User: The target is the J517_1871 family lipoprotein from Alcaligenes faecalis.

Target sequence: MRIFGALVVTAALSGCASPLDDMLNNRYAEVVPVAPSADIVGTWTGTAGPYLMTIQINADGRGVSCWSFLEKNALGSTKYSNGRLYFQDGASYELKRSGDKLLGDSGYTGAKVVVFVPDGNLIEASPYCKNNMS

Starting antibody Fv, with heavy (HC) and light (LC) chains each numbered sequentially: VH: EVQLVQSGGDLVQPGGSLRLSCAVSGFTISSYAMTWVRQAPGRGLEWVSLIIPGDITNYADSVKGRFTISRDNSKNTLYLQMNSLRVEDTAVYYCARDLYNFFPRGAFAYWGQGTLVTVSS VL: DIQMTQSPSALSASVGDRVTITCQASQDVDDLLNWYQQKPGKAPKLLIYDADTLHTGVPSRFSGGGSGTDFTFTISSLQPEDIATYYCHQVTRRSITFGQGTKVELK

Advisor: Every structure and binding outcome here comes from computation, and nothing has been measured.

User: What do LC D31L and LC L32F do in the first round?

Advisor: The pair ranks far worse than the starting design, which remains the template, the best design so far. In CDR-L1, LC D31 forms a salt bridge with target K112, and LC L32 rests against target G49. The variant cannot be placed reliably on the target. Lost charge and added bulk could each contribute.

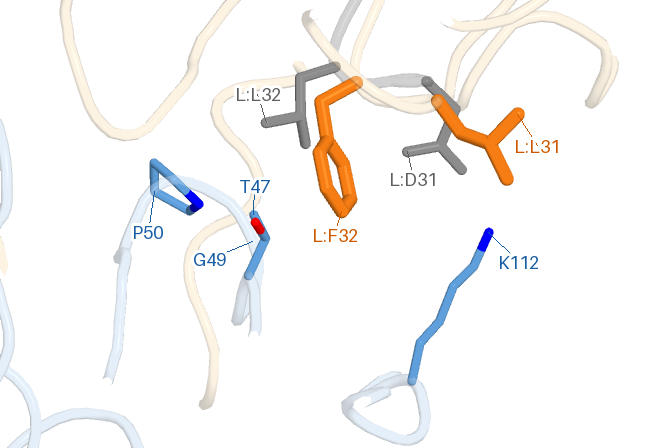
LC D31L and L32F near target G49, P50 and K112, with old side chains gray, new ones orange and target residues blue. In every panel, a dashed line is a polar contact in that particular model; a bond that most other predictions lack is treated as absent in the text.

User: And LC L32Y by itself?

Advisor: It scores far below the template and is dropped. The leucine's contact with target G49 gives way to an uncertain binding mode. Glycine has no side chain, so LC L32 lies close to target backbone, where an aromatic ring may not fit.

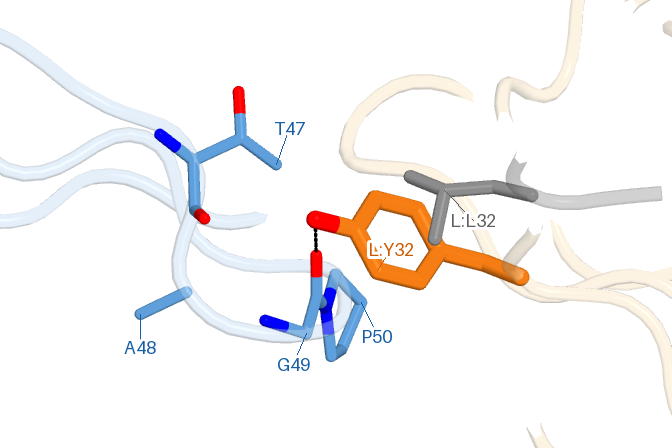
LC L32Y beside target T47, A48, G49 and P50.

User: How does LC D31A fare?

Advisor: It is predicted to bind more weakly, so the aspartate stays. The salt bridge to target K112 disappears, and alanine makes no lasting contact in its place. This lone substitution suggests that the charge pair is useful.

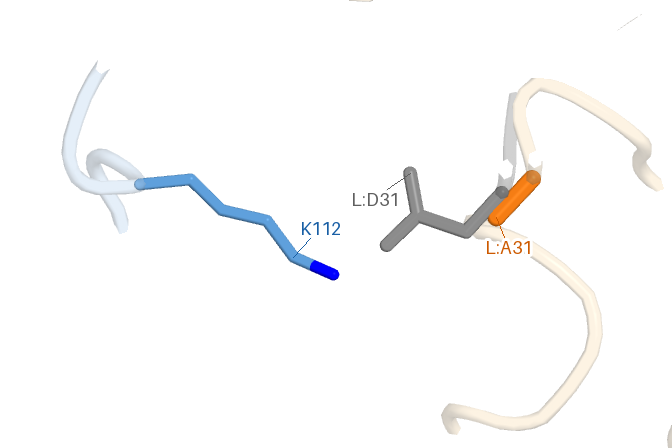
LC D31A with target K112.

User: What about LC L32M with LC T92L?

Advisor: That design ranks far worse and is set aside. In the template, LC L32 meets target G49, while LC T92 in CDR-L3 only grazes target P50, F69 and L70. No dependable complex emerges with the longer side chains. Crowding is possible, but the two effects cannot be separated.

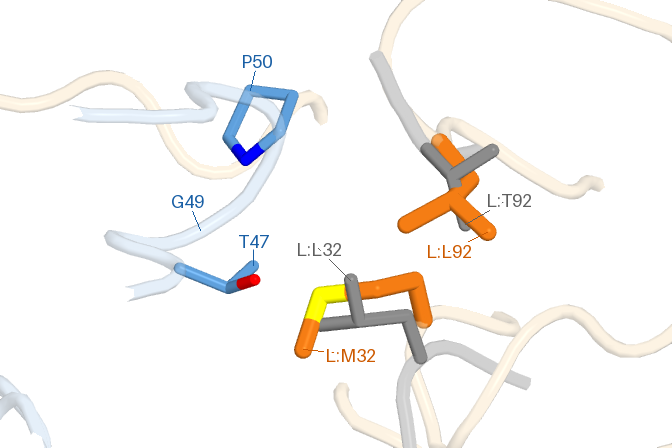
LC L32M and T92L near target T47, G49 and P50.

User: Suppose the round tries HC I56P and HC F103M.

Advisor: The result scores far below the template, which is unchanged. HC I56 in CDR-H2 leans on target K72, and HC F103 in CDR-H3 on target Y108. After the substitutions, the antibody's placement is uncertain. Proline may distort CDR-H2, or methionine may be a poor replacement for an aromatic contact.

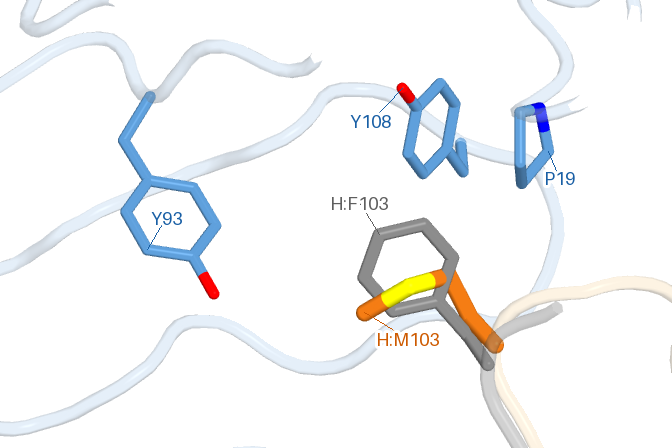
HC F103M near target P19, Y93 and Y108.

User: What happens with HC R105P?

Advisor: Predicted binding is far weaker, and the template stands. HC R105 in CDR-H3 hydrogen-bonds to the backbone of target G110. Proline cannot donate that bond and also restricts the loop, which may explain why no reliable pose is found.

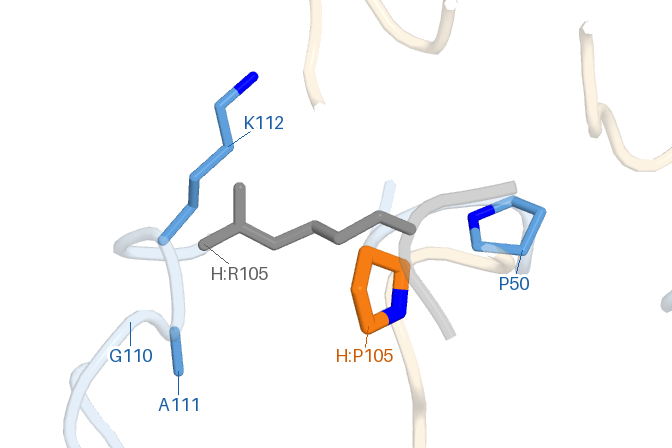
HC R105P with target P50, G110, A111 and K112.

User: And HC P53L together with HC R105P?

Advisor: This pair ranks far better and becomes the template. HC P53 in CDR-H2 has no consistent contact, whereas leucine reaches target P19, L20 and M23, a hydrophobic helical patch. HC P105 gives up the arginine's bond to target G110 and settles against target F69. Meanwhile HC F102 leaves target L20 and M23 for Y108, G110 and A111, and HC I52 loses its packing with target Y51.

Since R105P alone ranks far worse, P53L makes the difference, perhaps by covering the helix while CDR-H3 rearranges. Whether leucine would help without that proline is untested.

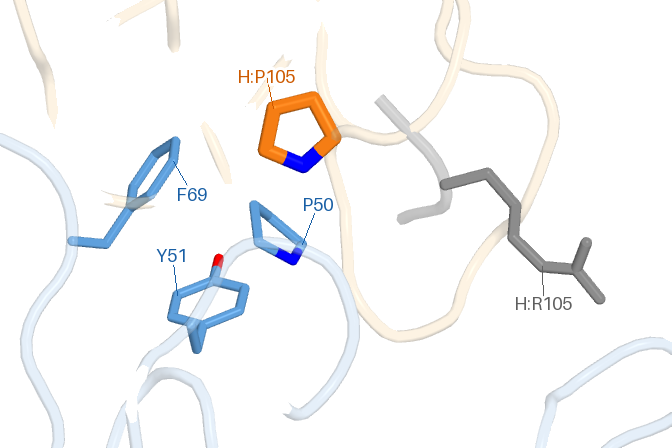
HC R105P near target P50, Y51 and F69, with the old binder superposed on the new pose.

User: Next, how do HC I29V and HC P104Y compare?

Advisor: They score above the template, and both are carried forward. HC position 29, in CDR-H1, makes no persistent contact with either residue. HC P104 has a backbone hydrogen bond to target Y51, while tyrosine spreads across target A48, G49, P50 and Y51. HC F102 gains target T109 and HC P105 gains target P50, though HC F103 loses target A48 and Y93. A broad ring covering this stretch is a plausible explanation, but neither substitution is tested alone.

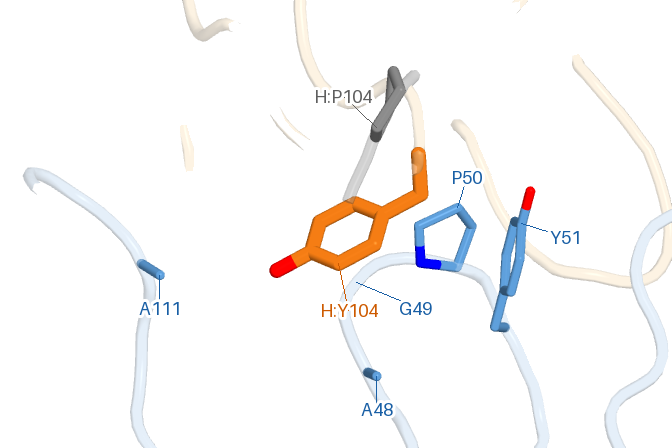
HC P104Y with target A48, G49, P50, Y51 and A111.

User: What comes of HC I52R plus HC Y104L?

Advisor: The variant ranks far worse and is discarded. HC I52 only brushes target Y51, while HC Y104 covers target A48 through Y51. With both replaced, the model finds no convincing arrangement. Arginine may be hard to accommodate, and leucine may cover too little surface.

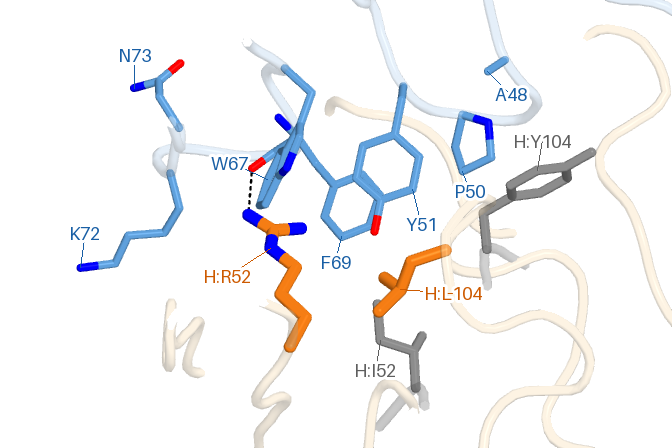
HC I52R and Y104L near target A48, P50, Y51, W67, F69 and K72.

User: And HC Y104L with LC R93P?

Advisor: It is predicted to bind far more weakly, so neither is kept. HC L104 just skims target P50 and Y51, losing the tyrosine's broad coverage. In CDR-L3, LC R93 makes backbone-to-backbone hydrogen bonds with target P50 and L70 and lies against target L52. Proline keeps the L70 bond and contacts target T47, P50, Y51 and L52, but has no amide hydrogen, and the P50 bond goes. HC F102 also gains target P19, and LC I96 gains target F69. The added packing apparently cannot offset the losses.

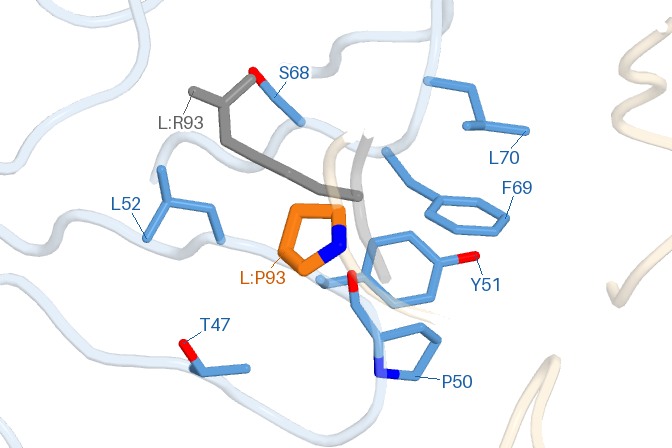
LC R93P among target T47, P50, Y51, L52, F69 and L70.

User: How about LC T92L and LC R93A?

Advisor: Together they score far below the template, which stays. LC T92 sits lightly against target P50, F69 and L70, and LC R93 supplies the backbone bonds and the target L52 contact. The variant has no trustworthy pose. Alanine could in principle keep those bonds, so the lost arginine side chain or the bulkier leucine may be responsible.

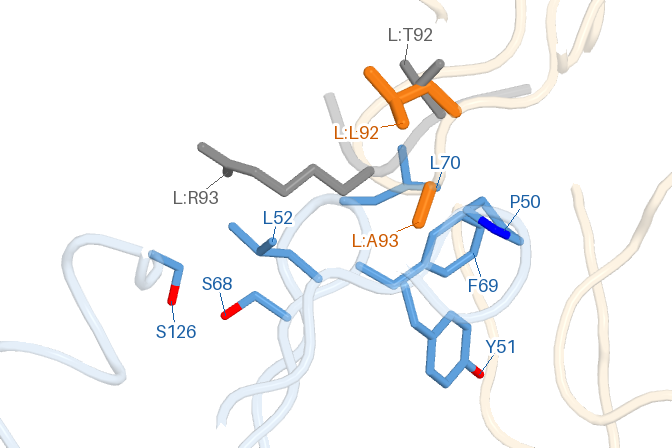
LC T92L and R93A near target P50, L52, F69 and L70, with the variant superposed on the earlier design's pose.

User: What does HC I52S do?

Advisor: It ranks better and joins the template. Isoleucine has only a marginal contact with target Y51, and serine has no stable one. Elsewhere, LC D50 in CDR-L2 comes up against target K112. A smaller side chain may let the antibody settle differently, but the local contacts do not explain the gain.

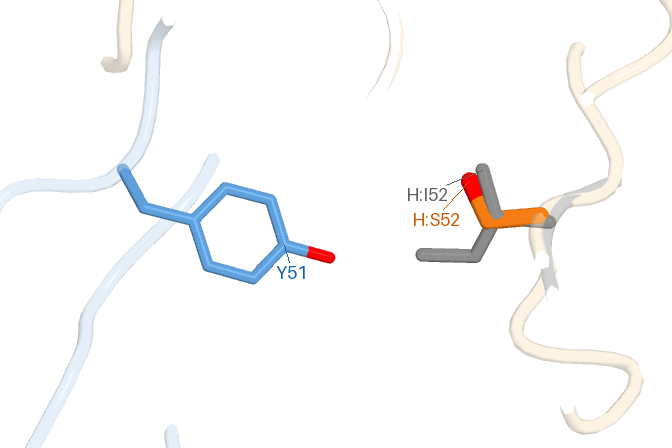
HC I52S beside target Y51.

User: What if the round combines HC Y104V and LC D31P?

Advisor: Binding is predicted to be far weaker, and the template holds. The substitutions remove the ring over target A48 through Y51 and the aspartate paired with target K112, and the modelled complex becomes unreliable. Both losses could matter, as could proline's constraint on CDR-L1.

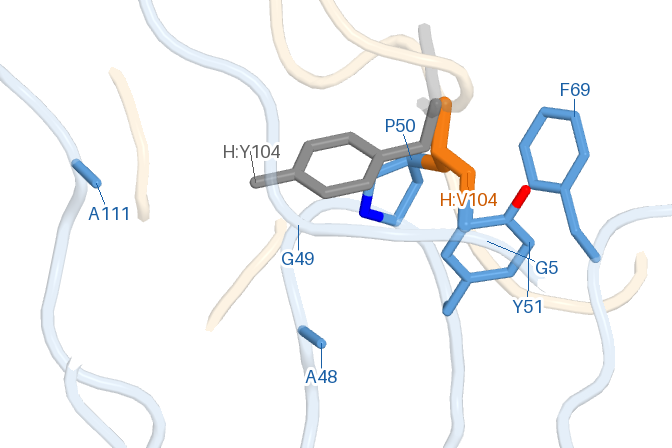
HC Y104V near target A48, G49, P50, Y51 and F69.

User: How does LC R94G turn out?

Advisor: It scores far below the template and is not adopted. LC R94 in CDR-L3 hardly reaches target L70. Glycine gains a backbone-to-backbone hydrogen bond with target P50, and LC I96 gains target F69. These contacts do not account for the drop, though glycine may make the loop too flexible.

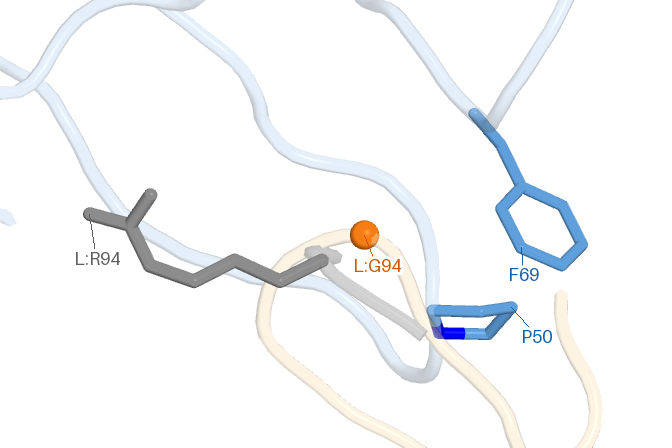
LC R94G near target P50 and F69, with the old binder superposed on the new pose.

User: And HC F103L with LC V91Y?

Advisor: This combination ranks far worse and is left out. HC F103 nestles among target P19, M23, A91 and Y108, while LC V91 in CDR-L3 fits against target P50 and F69. The variant cannot be positioned with confidence. Leucine may underfill one site, or tyrosine may crowd the other.

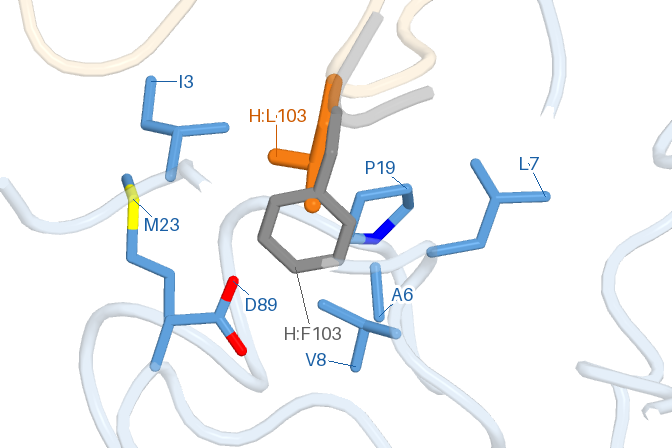
HC F103L near target P19, M23 and D89.

User: Which design is best overall, and what does this target want?

Advisor: The template from round twelve ranks far better than the start and has a confidently predicted interface. It carries HC I29V, I52S, P53L, P104Y and R105P, with the LC unchanged.

Its sequence is: VH: EVQLVQSGGDLVQPGGSLRLSCAVSGFTVSSYAMTWVRQAPGRGLEWVSLISLGDITNYADSVKGRFTISRDNSKNTLYLQMNSLRVEDTAVYYCARDLYNFFYPGAFAYWGQGTLVTVSS VL: DIQMTQSPSALSASVGDRVTITCQASQDVDDLLNWYQQKPGKAPKLLIYDADTLHTGVPSRFSGGGSGTDFTFTISSLQPEDIATYYCHQVTRRSITFGQGTKVELK

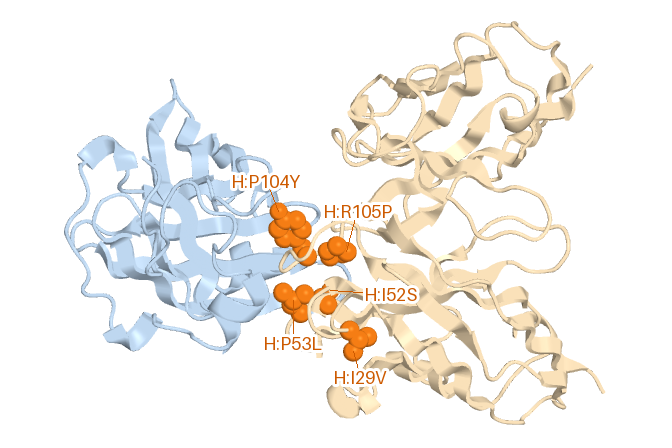
The whole final complex, with the target pale blue, the binder pale orange and side chains that differ from the start as orange spheres.

The predictions favor hydrophobic coverage led by the HC: L53 on target P19 and L20, F102 along target Y108 through A111, F103 among target P19, M23, A91 and Y108, and Y104 across target A48 through Y51. HC P105 suits target P50 and F69 when accompanied by HC L53, and small, polar serine is preferred to isoleucine at HC 52.

On the LC, they favor acidic D31 and D50, both forming salt bridges with target K112, aliphatic L32 and V91 against target G49, P50 and F69, and R93 with its backbone bonds to target P50 and L70.

They argue against tyrosine at LC 32, removing the charge at LC 31, glycine at LC 94 and HC R105P on its own. Smaller aliphatic residues at HC 104, leucine at LC 92 and replacements of HC F103 or LC R93 also look unfavorable, although that evidence comes only from paired substitutions.